Target, a T6SS immunity protein Tdi1 C-terminal domain-containing protein from the PVC group: MKITWKELTLNPDDMDFDELLSDWRWLVPESMVPIVVTALGDLFLQDDDNRVHWLDTGAGTLEQVASSLPEFEQKIVQPENADRWFLPQLIGDLIDDEKRLGPGQCYSWDVPPGLSGEVCVDNVEPKDIRVHFSLFGQIFQQTKDLPEGTPITEIVIEDDEPSE

Starting binder, a nanobody numbered sequentially along its chain: QVQLVESGGGLVQAGGSLRLSCAASGSYTIKGYSGWYRQAPGKQREVVATSKSSGTLNYADSVKGRFTISRDNDKNTVDLQMNNLKPEDTADYYCRALLRSEDRPGGLYWGQGTQVTVSS

Modelled complex:
């Protein structure tokens, strides 16, 4: 199956990013505005200086990837960047395995790669995007300062059910 | 080229009103986020008002009750109604909006700015 930008991204028009990012403010300043949502529930954001940042929700990291929107547009079409940020092979494999997104869903890790989860179809399921953001925001907030090898059994997740 | 164009700035007496308008050009459509910012000489750019895709509006404390941000989807504009203007509102005013089109990735763009001067 040929994968296009339609399969690699989600429509952001009706998303409530204040809600989605409420458990990420320890990493993502409120001044940054989401401009792209990937099918994996990651974000690209712009700051007040037009720099573009990548929120990797599977790793719990925020990385500047471009100094301007034109630079970002040039980088996004380079194969090495597209492969790194959008994982088009994985998305194609998920679709081929009949794992399709419904409304309000993104592909979400069972074990995130930032906690040594494998990048493979068996470790990814469609999930409500609000649950995806809240879960990994809380996980990575609690693990950011822990020594390598610390057991994750003591991570506490607060269940904020999505409001209608 | 220029994707956002502001208009409506100028000189006004204290207590007066101005309406700023920001229009997307070409095939771009304003989607989700839009806002107005200002920068007075020698100061940092500050947010004045924002409109988010959720419908949430935010205003700087200094303009609450006097300024109103609104969006006109038919005209593809975001506007700032400024009432009861004060000399401290003097600044360059900049529109910022999330633009999308069929032909290009979406992104946030700044307008070139429009000068507002409030005389005492």
């Amino acid at each position: 199956m040929k994968i296009t930008w339609k399969e690699l991204t989600l429509n952001p028009d009706d998303m409530d990013f204040d809600e989605l990012l409420s458990d990420w403010r320890w990493l993502v300043p409120e001044s940054m505005v989401p401009i792209v949502v990937t099918a994996l529930g990651d974000l690209f954001l712009q700051d007040d200086d037009n720099r573009v940042h990548w929120l990797d929700t599977g790793a719990g990291t925020l990385e500047q990837v471009a100094s301007s929107l034109p630079e970002f547009e040039q980088k996004i079409v380079q194969p090495e960047n597209a492969d790194r940020w959008f994982l088009p092979q994985l998305i194609g494999d998920l679709i081929d395995d009949e794992k399709r997104l419904g409304p309000g869903q993104c592909y979400s890790w069972d074990v995130p790669p930032g906690l040594s989860g494998e990048v493979c179809v068996d470790n990814v399921e469609p999930k409500d995007i609000r649950v995806h953001f809240s879960l990994f925001g809380q996980i990575f907030q609690q693990t950011k300062d822990l020594p390598e090898g610390t057991p994750i059994t003591e991570i506490v997740i607060e269940d904020d059910e999505p409001s209608e | 080229q220029v994707q956002l164009v502001e208009s409506g700035g100028g000189l006004v007496q204290a207590g007066g009103s101005l309406r700023l308008s920001c229009a997307a050009s070409g095939s771009y459509t304003i989607k989700g986020y839009s806002g107005w910012y200002r920068q007075a000489p020698g100061k940092q750019r500050e947010v004045v008002a924002t409109s988010k895709s959720s419908g949430t509006l935010n205003y700087a404390d200094s303009v609450k009750g006097r300024f109103t941000i609104s969006r006109d989807n038919d005209k593809n504009t975001v506007d700032l109604q400024m009432n009861n203007l004060k000399p401290e509102d003097t600044a360059d005013y900049y529109c910022r909006a999330l633009l999308r089109s069929e032909d290009r990735p979406g992104g946030l763009y700044w307008g070139q700015g429009t000068q507002v001067t409030v005389s005492s």

The target's site combines a loop around Pro12 and Asp13, strand residues including Val33, Ile35 and Gln46, and helical residues including Trp5, Leu69 and Glu73. All structures and outcomes here are computed predictions, and real binding may differ.

## Y33F

The binder's Tyr33, in CDR1, rests against the target's Val33. Would a Y33F variant bind better than the starting design?

Result: Probably not; it is predicted to fall far short, with no reliable placement on the target. Only a hydroxyl is removed, and the Val33 contact does not explain its importance.

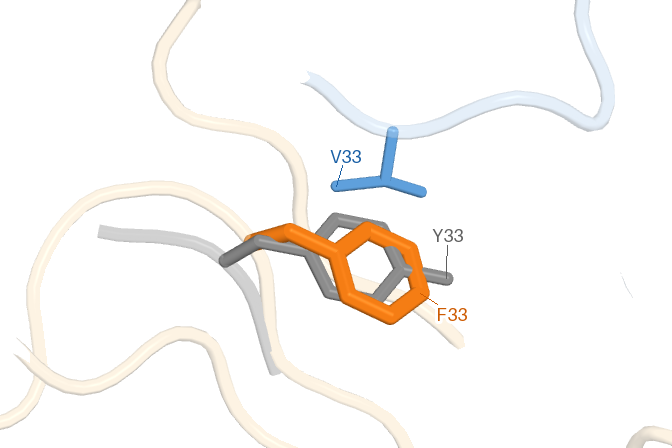
Y33F beside Val33, with the old side chain gray, the new one orange and target residues blue. Only one of the repeated predictions is pictured each time, with dashes for its possible hydrogen bonds; the text follows the consensus of the predictions, so the two can differ.

## S53A

The binder's Ser53, in CDR2, hydrogen-bonds to the backbone of the target's Met15. Would S53A improve on the working design, still the starting sequence?

Result: No, it is a predicted setback, and the pose becomes uncertain. Alanine's inability to form that bond may be why.

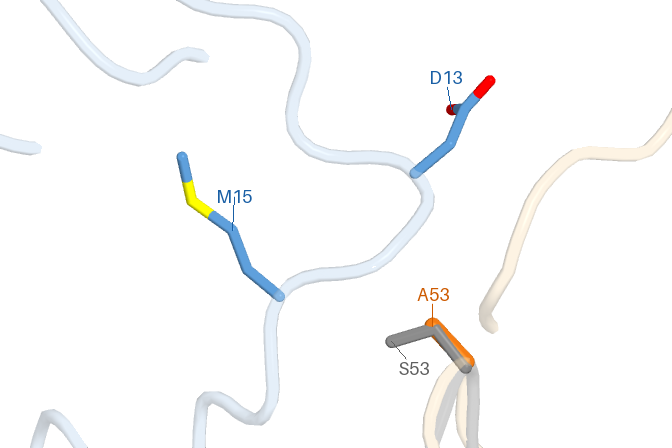
S53A overlaid on the earlier pose, near the target's Asp13 and Met15.

## R100K+L108P

In the binder's CDR3, Arg100 touches the target's Pro12, while Leu108 contacts Val33, Ile35 and Gln46, bonding to the last through its backbone. Is R100K+L108P a gain or a loss?

Result: A large predicted loss, with no dependable pose. Proline lacks a backbone NH and restricts the loop, making it a suspect, but neither substitution is tested alone.

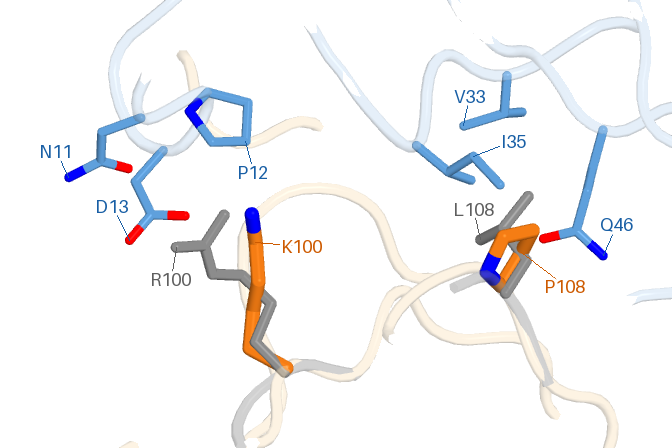
R100K+L108P overlaid on the earlier pose, near the target's Pro12, Val33, Ile35 and Gln46.

## R96Y

The binder's Arg96, in CDR3, hydrogen-bonds to the target's Asn50. True or false: R96Y changes binding very little?

Result: False; predicted binding deteriorates sharply, and no clear pose emerges. A rigid, neutral ring probably cannot match arginine's reach or its charge near the target's Asp47 and Asp48.

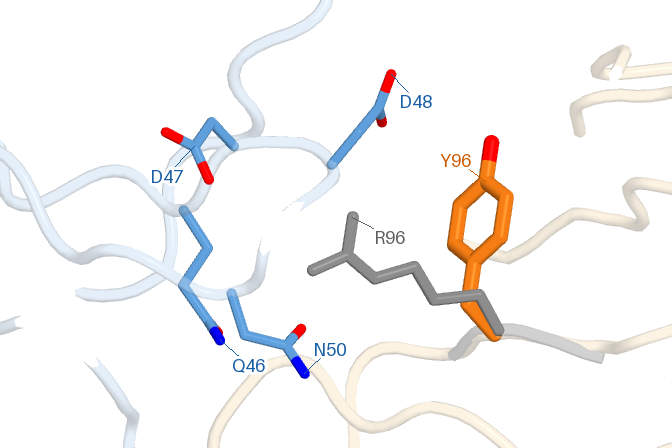
R96Y overlaid on the earlier pose, near the target's Asp47, Asp48 and Asn50.

## K31E+L98R

The binder's Lys31, in CDR1, forms a salt bridge with the target's Asp13, and Leu98, in CDR3, touches Ile35. Does K31E+L98R bind better?

Result: No, it is predicted to bind far worse, without a trustworthy pose. One substitution faces an acid with an acid, the other brings charge to a hydrophobic contact. Either could be responsible.

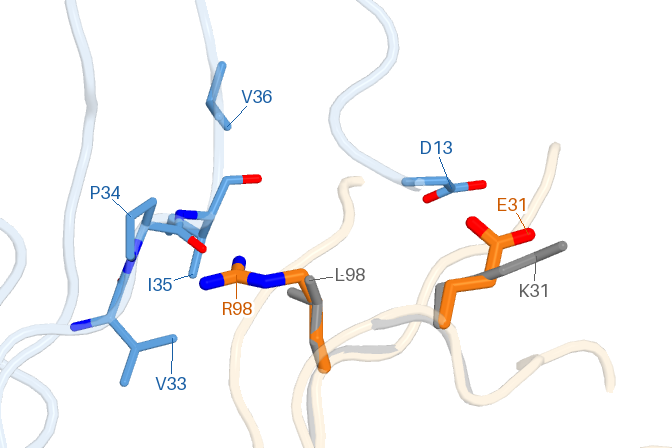
K31E+L98R overlaid on the earlier pose, near the target's Asp13 and Ile35.

## R100W+P105L

In the binder's CDR3, Arg100 meets the target's Pro12 and Pro105 grazes Glu73. What does R100W+P105L do to binding?

Result: Predicted binding strengthens, and this becomes the working design. Trp100 spans Pro12, Pro34 and Ile35, and Leu105 settles against Glu73. Added nonpolar contact plausibly helps, though the credit cannot be divided. Elsewhere, the binder's Lys31 trades its salt bridge for a bond to Asp13's backbone, Lys52 switches from Asp18 to Glu30, and Ser53 releases Met15.

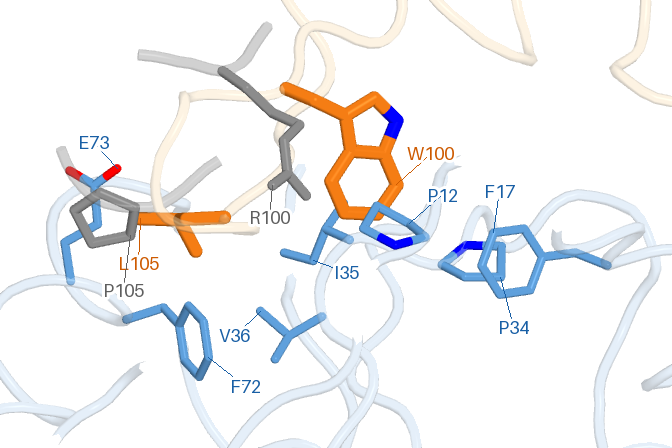
R100W+P105L with the target's Pro12, Pro34, Ile35 and Glu73.

## R104E

The binder's Arg104, in CDR3, lies along the target's Thr9 to Pro12 and hydrogen-bonds to the backbones of Lys6 and Thr9. Would an R104E variant beat the working design?

Result: Probably not; it is expected to fall well short. The pose shifts and Glu104 merely brushes Trp5. Glutamate cannot donate bonds to backbone carbonyls, and probably covers this loop poorly.

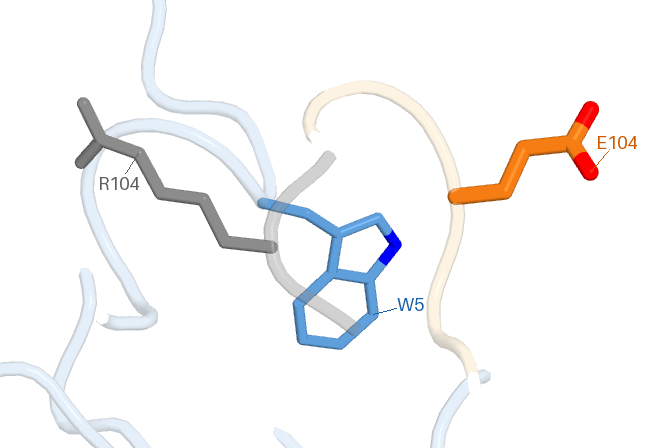
R104E near the target's Trp5, with the old binder overlaid on the new pose.

## G106V

The binder's Gly106, in CDR3, makes a backbone-to-backbone hydrogen bond with the target's Ile35. Would adopting G106V be an improvement?

Result: No, a major predicted setback, with the pose left unresolved. So close an approach may leave no room for a branched side chain, or require glycine's flexibility.

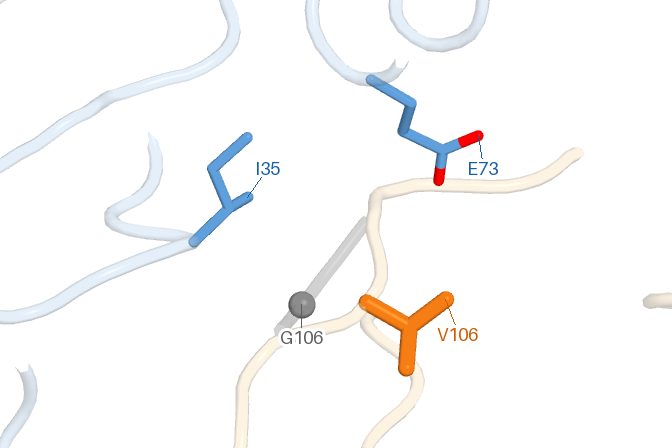
G106V overlaid on the earlier pose, near the target's Ile35 and Glu73.

## K31E

The binder's Lys31 now touches the target's Asp13 and bonds to its backbone. Is K31E alone a gain or a loss?

Result: A large predicted loss, leaving no credible pose. Repulsion from Asp13 is a likely cause. This substitution could account for the K31E+L98R outcome, so L98R's own effect remains unknown.

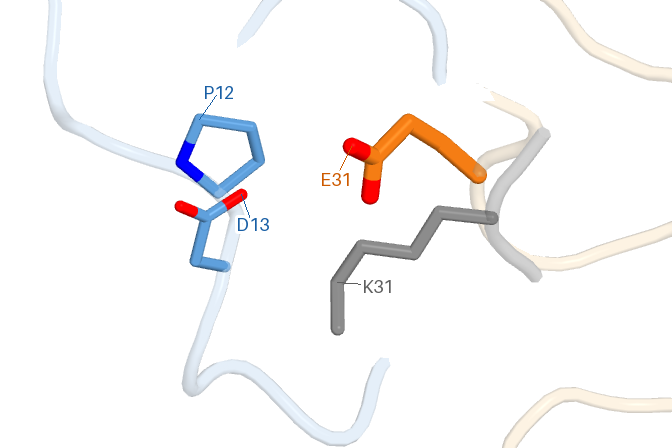
K31E overlaid on the earlier pose, near the target's Pro12 and Asp13.

## R104Y

The binder's Arg104 still follows the target's Thr9 to Pro12, bonding to the Lys6 and Thr9 backbones. True or false: R104Y makes little difference?

Result: False; predicted binding improves, and the substitution is kept. Tyr104 lies against Leu10, Asn11 and Pro12 and hydrogen-bonds to Asn11. The binder's Asp103 and Leu105 reach Trp5, and Asp103's backbone bonds to Thr9. A flat ring with a polar tip seems to suit this loop, even though Lys31's hydrogen bond and Lys52's salt bridge disappear.

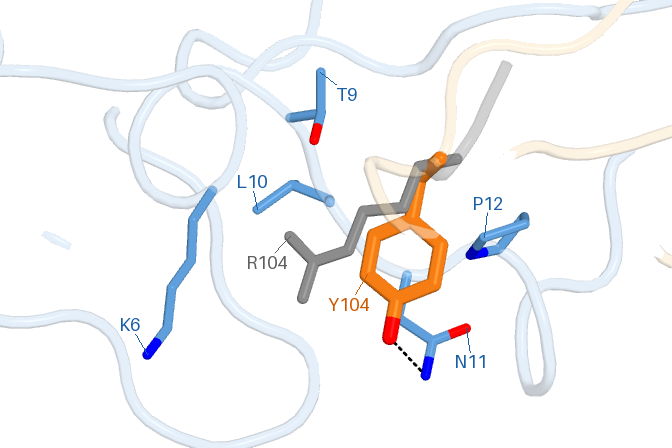
R104Y with the target's Lys6 and Thr9 to Pro12.

## Y109D

The binder's Tyr109, in CDR3, leans on the target's Leu69 and hydrogen-bonds to Glu73. Does the binder do better with Y109D?

Result: No, predicted binding is much worse and the pose is unreliable. Aspartate likely gives up the hydrophobic contact while bringing negative charge near Glu73.

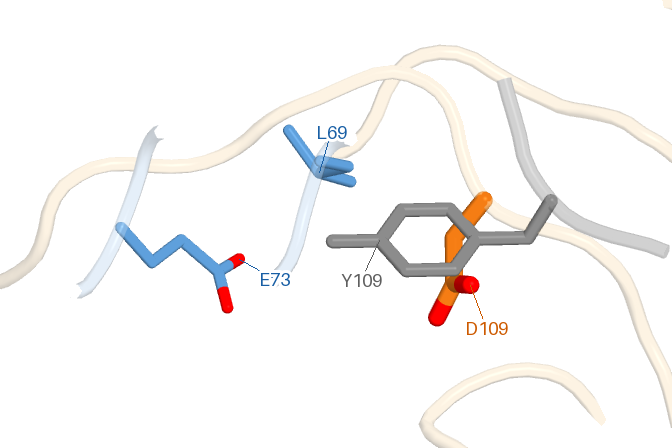
Y109D with the target's Leu69 and Glu73.

## Y104R+L105V

The binder's Tyr104 covers the target's Leu10 to Pro12, and Leu105 touches Trp5 and Val36. What follows from Y104R+L105V?

Result: Predicted binding becomes much weaker. The pose shifts: Arg104 bonds to Trp5 through its backbone, Val105 meets Trp5, Phe72, Glu73 and Ile76, and the binder's Trp100 leaves Ile35. Undoing R104Y probably contributes, while valine's share is unclear.

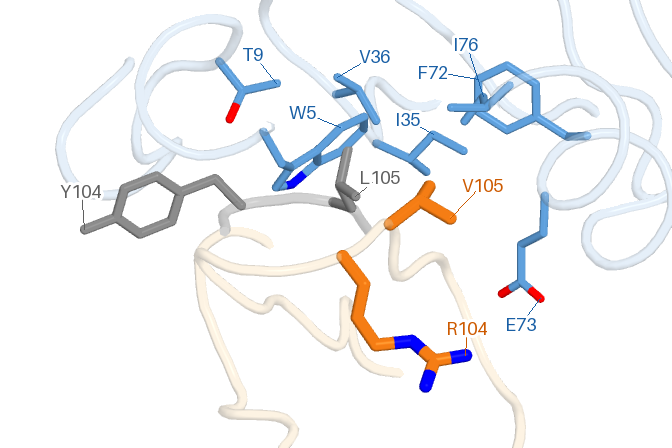
Y104R+L105V with the target's Trp5, Phe72, Glu73 and Ile76.

## L98V

The binder's Leu98 sits against the target's Ile35. Would an L98V variant outperform the working design?

Result: Most likely, yes; the predicted gain is large, and it is carried forward. Val98 keeps the Ile35 contact, and the binder's Ser53 gains a hydrogen bond to Phe17's backbone. A smaller side chain may let the loops seat better, but the contacts hardly explain so large an effect.

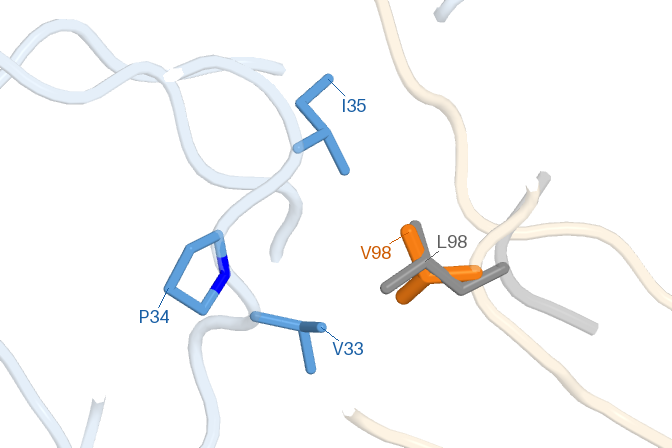
L98V with the target's Val33, Pro34 and Ile35.

## Y33D

The binder's Tyr33 still touches the target's Val33. Would switching to Y33D help?

Result: No, it is a predicted setback. Asp33 still meets Val33 and the binder's Lys52 regains its Asp18 salt bridge, but Arg96 loses its bond to Asn50. Since phenylalanine also fared worse, tyrosine's ring and hydroxyl may matter together.

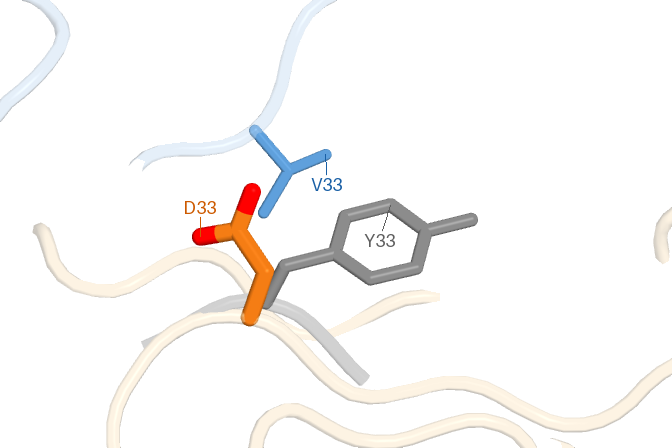
Y33D beside the target's Val33.

## W100S+Y104K

The binder's Trp100 contacts the target's Pro12, Phe17, Ile35 and Val36, while Tyr104 covers Leu10 to Pro12. Is W100S+Y104K a gain or a loss?

Result: A predicted loss. Ser100 makes no lasting contact, and Lys104 forms a salt bridge with Glu73 instead of covering the loop. That pairing apparently cannot make up for losing both rings, whose separate costs are unknown.

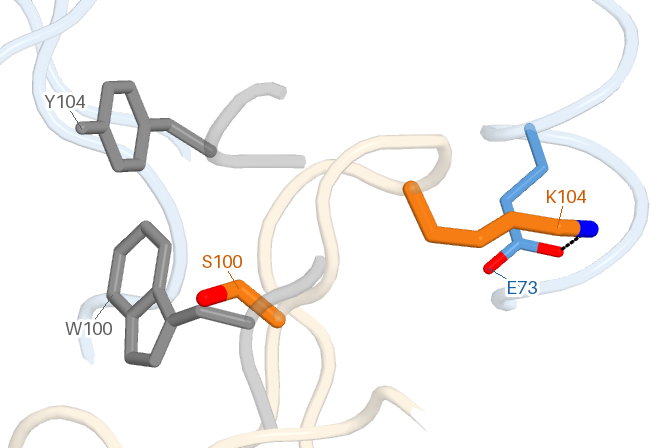
W100S+Y104K near the target's Glu73, with the old binder overlaid on the new pose.

## What the target wants

The best design carries L98V+R100W+R104Y+P105L and is predicted to bind far better than the start, with a confidently modelled interface: QVQLVESGGGLVQAGGSLRLSCAASGSYTIKGYSGWYRQAPGKQREVVATSKSSGTLNYADSVKGRFTISRDNDKNTVDLQMNNLKPEDTADYYCRAVLWSEDYLGGLYWGQGTQVTVSS

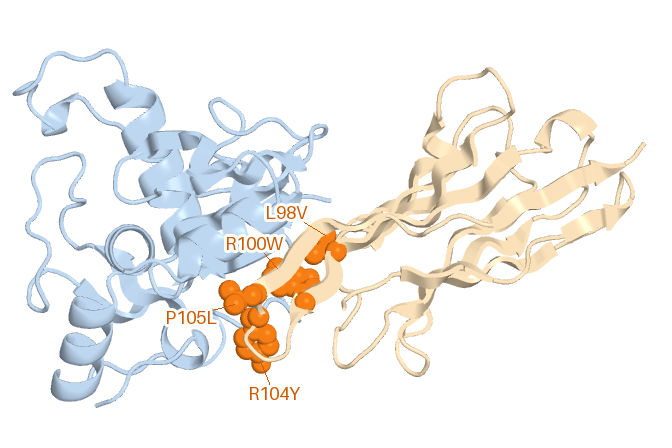
The final complex, with the target pale blue, the binder pale orange and the changed side chains as orange spheres.

The predictions favor an interface led by CDR3. The binder's position 98 suits a compact valine against Ile35, and 104 a tyrosine along Leu10 to Pro12. Trp100, over the hydrophobic patch from Pro12 to Val36, and Leu105, against Trp5 and Val36, are favored as a pair.

They also favor retaining the binder's Gly106 and Leu108 for backbone bonds to the target's strands, Tyr33 and Tyr109 against Val33 and Leu69, Lys31 beside Asp13, and Arg96 and Ser53 as hydrogen-bond donors. The changes to avoid are acids at 31, 33, 104 or 109, valine at 106, removal of the hydroxyl at 33 or 53, and possibly proline at 108. Although the site is rich in acidic residues, the modelled gains come with closer nonpolar fit and hydrogen bonds rather than extra salt bridges.